Mutating a minibinder against an allene oxide cyclase barrel-like protein

The target is an allene oxide cyclase barrel-like domain-containing protein from Micromonosporaceae, possibly just one domain of it.

Target sequence: MYTRRNHLAGLGLGLVAGALAAPSPARARSAVELVAKRKKITLPDLPTPGLTYIATFDLTDPAGAGAGVAAASTSIVDVTLEGPVILSQVVLQLADGEIHYQRLLNRFGAYPRASVGAILGGTGAYAIARGDVQVTWPDQDTIKLALNLVEPST

Starting binder: GMNREKFRDFFKEQLKTNSSFKKQFDDLLKEANGGKEGFKDAEAYKKFFDYMVDKSFEYYKEWDEDPKYFKFNR

Predicted structure:
């Protein structure tokens, strides 16, 4: 008898395991926009596969008001003729909690750049948040984040 | 950081040690050489190699540029 969340409300059965393809209840969505300005980066001299580097950021809202700080840990997974393959894990530390996201990026290209990350959760106000983040680099110094949060409704 | 010459050395090392990188290079060499796996002469190979280094380096510009950000111990 499982009492875990599943996509169906509800209810213990004699032992039928298996959540199934029932529609989920509607979830509240919210959009959060942030601008990250890089403070420092520990970029290795060579993009050698297996190395990890750290970047730190100040966060603002789009109007420039301070919103928090962030850190990214990026691992170089491989190198290709069209740039490195990286795995980037990011923590956004905001006034009301943390949001964690990550992404695999197949290569660096010329600016502007864009990618999508998965929101894996957070802390505080964001403890059960999920969703995605659109990550845009208009230039090497600026990162724009558009977080599309999906939170369970009460 | 890398300049173009340091990237060229890195590129050569990846050809020796990274099989997926080498396969990607060899496939493009074969396409450029009419489906054959090697060039007939060294000058044609050198032109192709140098072209590939230059094109590939465009994707590594983040390593090429000295960042404006503060780096400790630089």
């Amino acid at each position: 008898m499982y009492t875990r969340r599943n996509h169906l409300a509800g209810l213990g059965l004699g032992l039928v395991a298996g959540a199934l393809a029932a529609p989920s209840p509607a979830r509240a969505r919210s959009a959060v926009e942030l601008v990250a300005k890089r403070k420092k980066i520990t970029l290795p001299d060579l993009p050698t596969p297996g190395l990890t580097y750290i970047a730190t950021f100040d966060l603002t809202d789009p109007a420039g008001a301070g919103a928090g700080v962030a850190a990214a840990s990026t691992s170089i997974v491989d190198v290709t003729l069209e740039g490195p393959v990286i795995l980037s894990q990011v923590v956004l530390q905001l006034a009301d909690g943390e949001i964690h996201y990550q992404r695999l990026l197949n290569r660096f290209g010329a600016y502007p750049r864009a990618s999508v990350g998965a929101i894996l959760g957070g802390t505080g106000a964001y403890a059960i948040a999920r969703g995605d983040v659109q990550v845009t680099w208009p230039d090497q110094d600026t990162i724009k984040l558009a977080l599309n949060l999906v939170e369970p409704s009460t | 950081g890398m300049n173009r010459e340091k990237f060229r050395d890195f590129f050569k090392e990846q050809l020796k040690t990274n099989s997926s990188f080498k396969k990607q290079f060899d496939d493009l060499l074969k396409e450029a050489n009419g489906g054959k796996e090697g060039f007939k002469d060294a000058e044609a190979y050198k032109k192709f190699f140098d072209y590939m280094v230059d094109k590939s380096f465009e994707y590594y510009k983040e390593w090429d540029e000295d960042p404006k950000y503060f780096k400790f111990n630089r």

Every structure and binding outcome here is computed, not measured.

1. Q: Binder Trp63, in helix 3, rests against target Leu43, Leu46, Pro47, Tyr53, Ile76 and Pro84 and hydrogen-bonds to the Pro44 backbone. What is the verdict on Trp63→Tyr? A: Strongly detrimental, by prediction, so Trp63 stays. The binder shifts, and tyrosine touches only target Leu43, Pro44 and Pro47, without the hydrogen bond. In this setting, the smaller ring probably underfills the hydrophobic pocket.

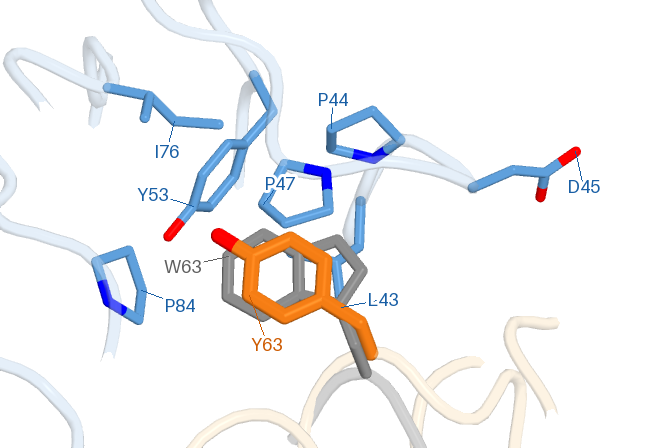
Trp63→Tyr, with the old side chain gray, the new one orange, and target Leu43, Pro44, Asp45, Pro47, Tyr53, Ile76 and Pro84 blue. Throughout, dashed lines are the polar contacts of just the one model drawn; the text counts only contacts that most of the models share.

2. Q: Binder Gln14, in helix 1, touches target Val79. In helix 3, Trp63 fills the pocket and Lys68 pairs with target Asp141. Does Gln14→Tyr/Trp63→Met/Lys68→Glu give better affinity than the best design so far? A: No, predicted affinity is far poorer, and the mutations are dropped. No reliable bound arrangement emerges. Losing the aromatic ring or bringing two acids together could contribute, but neither is tested alone.

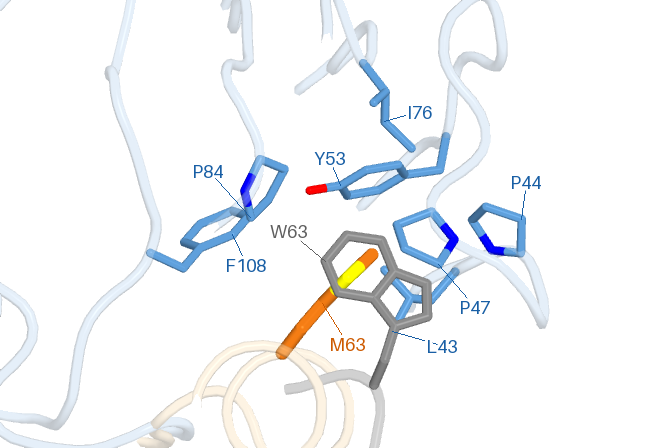
Trp63→Met, overlaid on the earlier pose, with target Leu43, Pro44, Pro47, Tyr53, Ile76, Pro84 and Phe108.

3. Q: Arg74, the binder's last residue, has no lasting target contact. Does Arg74→Gln give the target a stronger partner? A: Yes, a stronger one is predicted, and Gln74 is kept. It makes no lasting contact either. Binder Trp63 trades packing on target Leu46 for Pro44, and binder Tyr60 leaves target Val79, which does not clearly explain the gain.

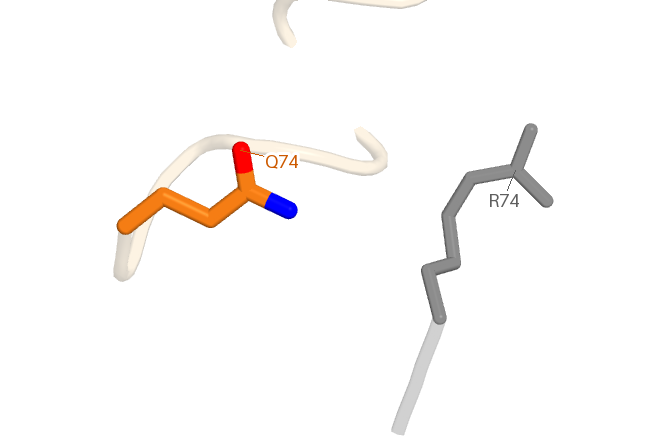
Arg74→Gln, with the old binder overlaid on the new pose and no target residue near enough to draw.

4. Q: With Gln74 present, binder Trp63 contacts target Leu43, Pro44, Pro47, Tyr53, Ile76 and Pro84 and keeps its hydrogen bond. Would Trp63→Tyr disrupt binding now? A: Yes, modelled binding is severely disrupted, and Trp63 remains. Tyrosine reaches only target Leu43, Pro47 and Phe108. Reduced packing together with the missing bond to Pro44 is the likely cost.

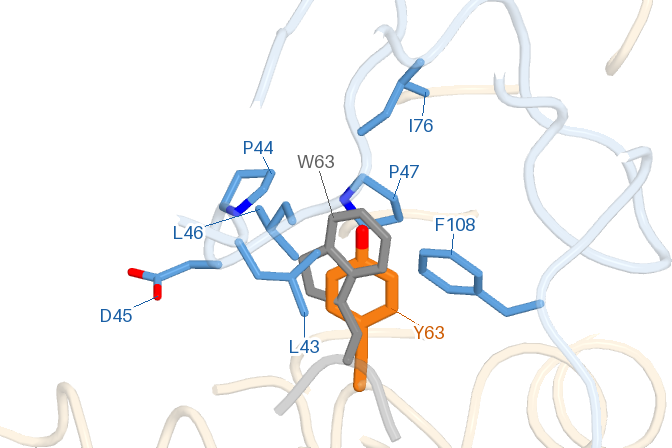
Trp63→Tyr with target Leu43, Pro44, Asp45, Leu46, Pro47, Ile76 and Phe108.

5. Q: Binder Ser19, at the start of helix 2, makes no persistent target contact. Can you tell whether Ser19→Pro improves affinity? A: No improvement: predicted affinity is steady, and Ser19 stays. Proline also sits clear of the target, although binder Tyr69 and Phe70 pick up target Lys39 and Lys40, respectively. A helix's first turn often accommodates proline, which may explain the tolerance.

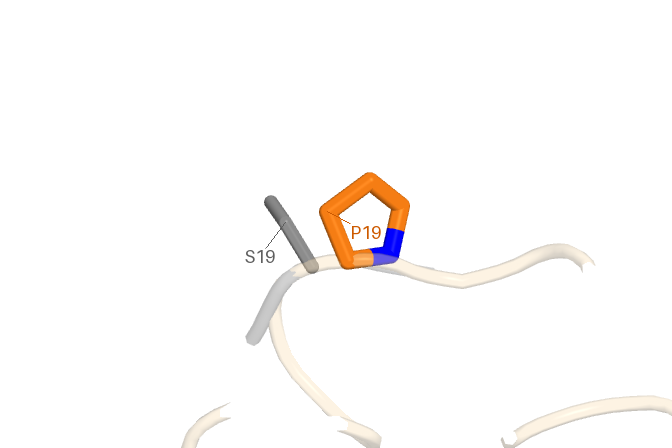
Ser19→Pro, with no target residue near enough to draw.

6. Q: Binder loop residue Asn18 hydrogen-bonds to target Asp78. Gln24, in helix 2, lies against target Leu81 and bonds to its backbone and to Glu82, while Asn73, in the binder's tail, grazes target Lys40. Would Asn18→Trp/Gln24→Phe/Asn73→Trp be a step backward? A: Yes, predicted binding worsens greatly, and the set is discarded. The binder finds no convincing placement. Bulky rings plausibly spoil the polar contacts, though the blame cannot be divided.

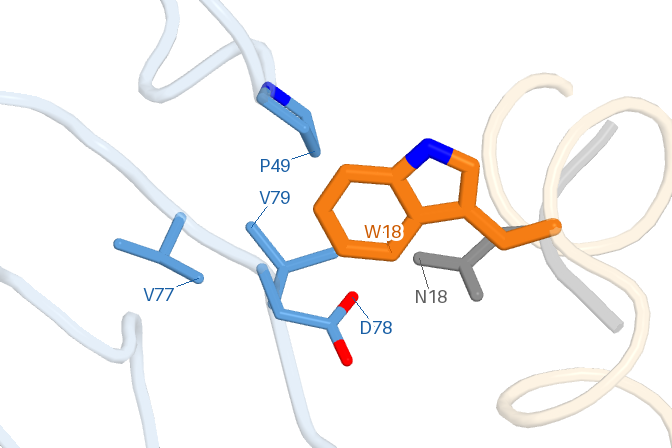
Asn18→Trp, overlaid on the earlier pose, with target Pro49, Val77, Asp78 and Val79.

7. Q: In binder helix 3, Tyr59 touches target Glu82, and Phe70 touches target Leu43. Binder Tyr69 leans on target Arg38 and Ile41 and hydrogen-bonds to Asp141 and the Gln140 backbone. What is the verdict on Tyr59→Phe/Tyr69→Phe/Phe70→Val? A: Neutral, as computed, so none is kept. Phe69 loses the hydrogen bonds and only brushes target Lys39 and Ile41. Phe59 adds target Gly109, and Val70 bonds backbone to backbone with target Lys39, so gains may offset losses.

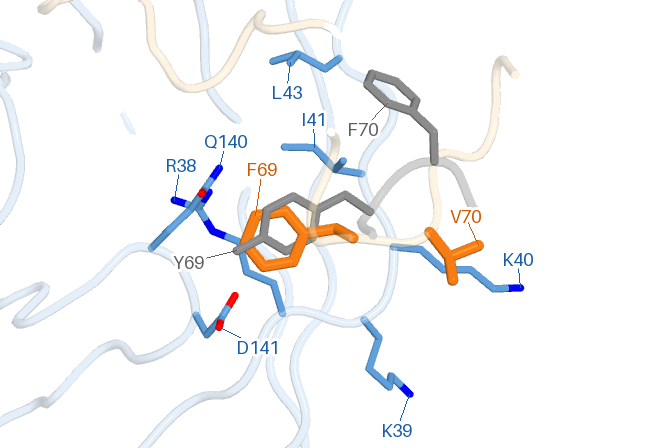
Tyr69→Phe/Phe70→Val with target Arg38, Lys39, Lys40, Ile41, Leu43, Gln140 and Asp141.

8. Q: Binder Phe10, in helix 1, covers target Leu46, Pro47, Thr48 and Val79. Tyr60, in helix 3, contacts target Pro47, Gly83 and Pro84 and bonds to the Thr80 and Gly83 backbones. Binder Lys68 pairs with target Asp141. Does Phe10→Glu/Tyr60→Ile/Lys68→Leu give better affinity? A: No, expected affinity is far poorer, and all are rejected. No trustworthy complex results. Removing two rings from a largely nonpolar surface, adding a charge there and breaking a salt bridge could each hurt.

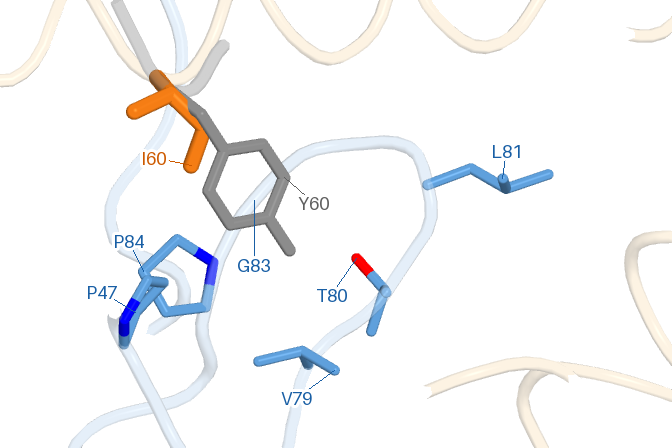
Tyr60→Ile, overlaid on the earlier pose, with target Pro47, Val79, Thr80, Leu81, Gly83 and Pro84.

9. Q: Binder Tyr59 lies against target Glu82. Does Tyr59→Lys make a stronger partner than the best design so far? A: No, an equivalent one is predicted, so Tyr59 stays. Lysine also lies against Glu82, without forming a salt bridge, which suggests this contact needs no ring.

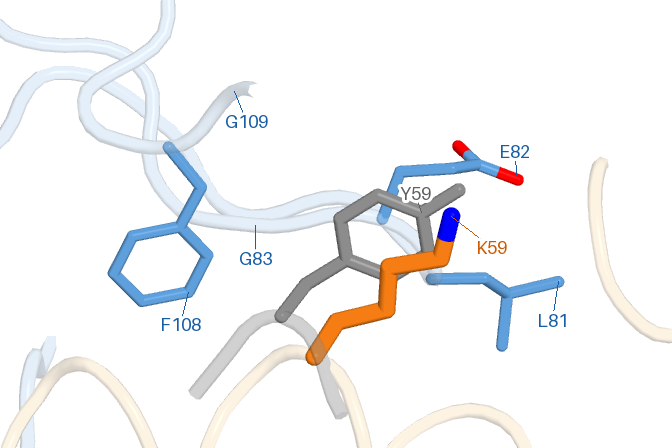
Tyr59→Lys with target Leu81, Glu82, Gly83, Phe108 and Gly109.

10. Q: Binder Pro67, in helix 3, has no stable target contact. Would Pro67→Val disrupt binding? A: No, it enhances predicted binding and is carried forward. Valine meets target Leu43 and Asp45. Binder Glu62 gains target Gly109, while target Arg107 gains packing from binder Trp63 and a salt bridge from binder Asp66. The added packing probably helps, and removing proline may let the helix settle against the target.

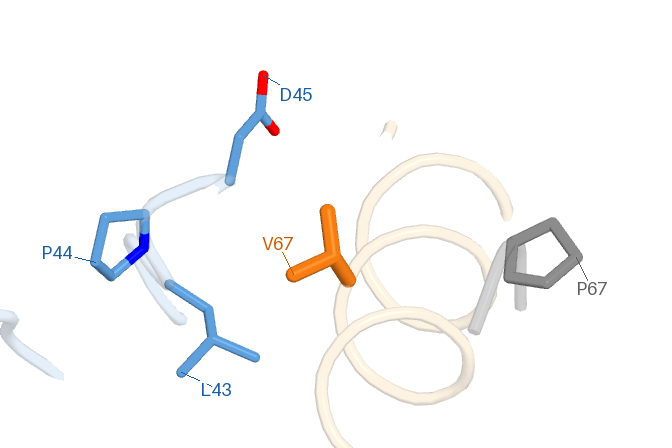
Pro67→Val, with the old binder overlaid on the new pose, beside target Leu43, Pro44 and Asp45.

11. Q: Binder Gln24 bonds to target Leu81 and Glu82. In helix 3, Asp66 forms salt bridges with target Arg107 and Arg113 and hydrogen bonds with Tyr111 and Gln140. Binder Phe70 now contacts target Arg38, Ile41, Leu43 and Gln140. Can you tell whether Gln24→Lys/Asp66→Glu/Phe70→Gly improves affinity? A: Predicted affinity drops sharply, and the set is abandoned. Lys24 touches target Leu81 without hydrogen bonds, Glu66 pairs with target Arg38 and Arg107, and Gly70 scarcely reaches target Ile41. Lost bonds and lost packing are both plausible causes.

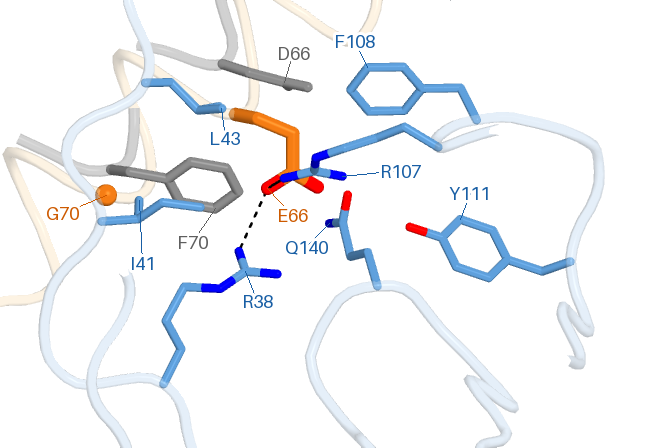
Asp66→Glu/Phe70→Gly with target Arg38, Ile41, Leu43, Arg107, Phe108, Tyr111 and Gln140.

12. Q: Binder Phe21, in helix 2, spans target Val79, Thr80 and Leu81. Would Phe21→Lys be a step backward? A: Yes, modelled binding worsens, so Phe21 remains. Lysine retains only Val79, and binder Phe10 loses target Pro47 and Val79. A flexible, charged chain probably covers this hydrophobic stretch less well than a ring.

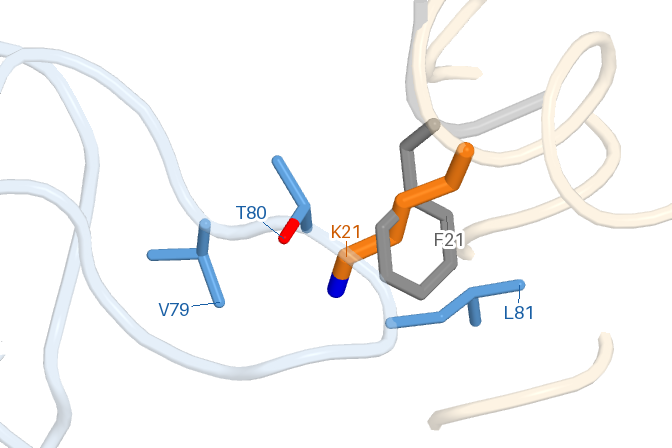
Phe21→Lys with target Val79, Thr80 and Leu81.

13. Q: Binder Tyr60 sits against target Pro47, Gly83 and Pro84 and bonds to the Thr80 and Gly83 backbones. What is the verdict on Tyr60→Phe? A: Neutral in the prediction, and Tyr60 stays. Phenylalanine loses the bonds but preserves the packing and adds target Val79. The ring appears to matter more than the hydroxyl.

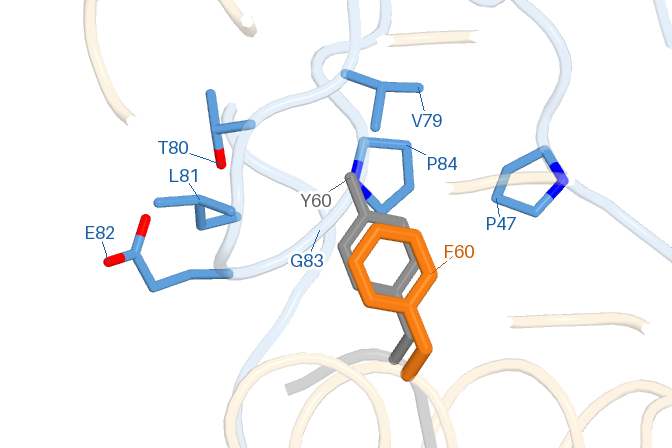
Tyr60→Phe with target Pro47, Val79, Thr80, Leu81, Glu82, Gly83 and Pro84.

14. Q: Binder Asn18 hydrogen-bonds to target Asp78. Does Asn18→Asp give better affinity than the best design so far? A: No, computed affinity is far poorer, and Asn18 is retained. Aspartate puts a negative charge beside Asp78, and binder Ser20 loses its own bond to that residue. Since size hardly changes, repulsion and the lost hydrogen-bond donor are the likely causes.

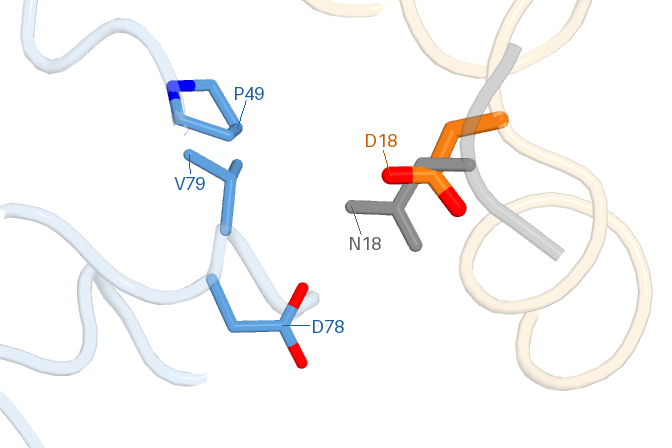
Asn18→Asp with target Pro49, Asp78 and Val79.

15. Q: In binder helix 3, Lys46 has no lasting target contact, while Glu62 touches target Gly109 and Ala110 and pairs with Arg113. Binder Trp63 fills its pocket and bonds to target Pro44. Does Lys46→Glu/Glu62→Pro/Trp63→Tyr give the target a stronger partner? A: Yes, a stronger one is predicted, and all three are kept. Glu46 stays off the interface, and Pro62 meets target Phe108 and Gly109. Tyr63 contacts target Leu43, Leu46, Pro47 and Phe108 and makes the Pro44 backbone bond it lacks in steps 1 and 4. Pro62 or the earlier Val67 may position it better, but no single mutation can be credited.

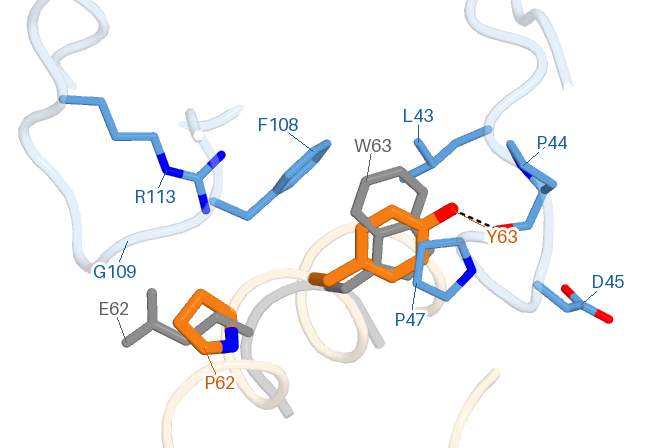
Glu62→Pro/Trp63→Tyr with target Leu43, Pro44, Asp45, Pro47, Phe108, Gly109 and Arg113.

16. Q: Met2, in the binder's opening loop, touches target Leu46 and Pro47. Binder Ser19 has no persistent contact, and binder Tyr59 meets target Glu82. Would Met2→Ile/Ser19→Pro/Tyr59→Ala disrupt binding? A: No, predicted binding looks undisturbed, though the set is not adopted. Ile2 contacts target Asp45 and Leu46, and Ala59 still reaches target Glu82, suggesting that these positions are tolerant.

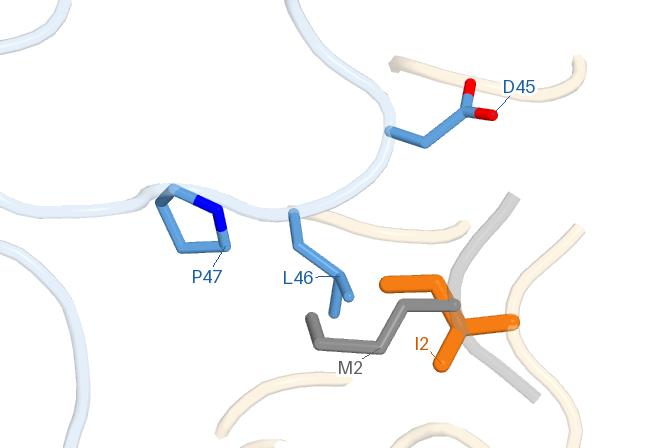
Met2→Ile with target Asp45, Leu46 and Pro47.

The best design overall comes from step 15 and carries Lys46→Glu/Glu62→Pro/Trp63→Tyr/Pro67→Val/Arg74→Gln. It is predicted to bind far better than the start, with a confidently modelled interface in which Gln74 now touches target Lys40 and Ile41.

Final binder: GMNREKFRDFFKEQLKTNSSFKKQFDDLLKEANGGKEGFKDAEAYEKFFDYMVDKSFEYYKPYDEDVKYFKFNQ

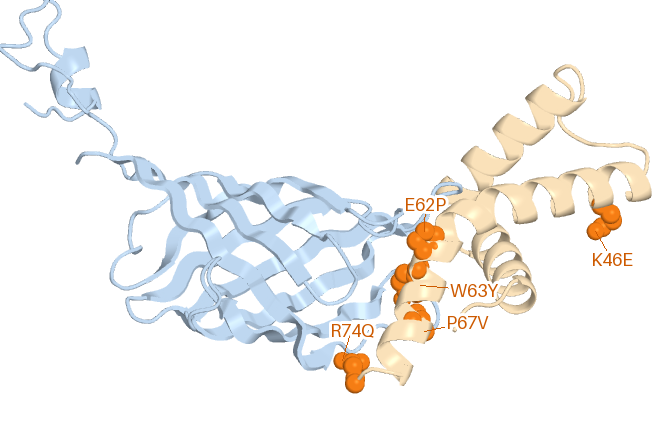
The final complex, with the target pale blue, the binder pale orange and side chains that differ from the start as orange spheres.

The predictions favor aromatic cover for the target's loops around Leu43 to Pro47 and Val79 to Pro84: binder Phe10 and Phe21, tyrosine or phenylalanine at 60, and a ring at 63 that bonds to the target's Pro44 backbone. Tyrosine succeeds at 63 only in the design that also has Glu46, Pro62 and Val67. Valine at 67 and glutamine at 74 each help individually, while binder positions 2, 19 and 59 tolerate the mutations tried.

They also favor a neutral hydrogen-bond donor at binder position 18, facing target Asp78. Binder Gln24, Asp66 and Phe70 look worth keeping, although, like Phe10, they are changed only in combinations, and valine at 70 is tolerated in one. The changes to avoid are an acid at 18, a charged chain at 21, and shrinking residue 63 without preserving its hydrogen bond.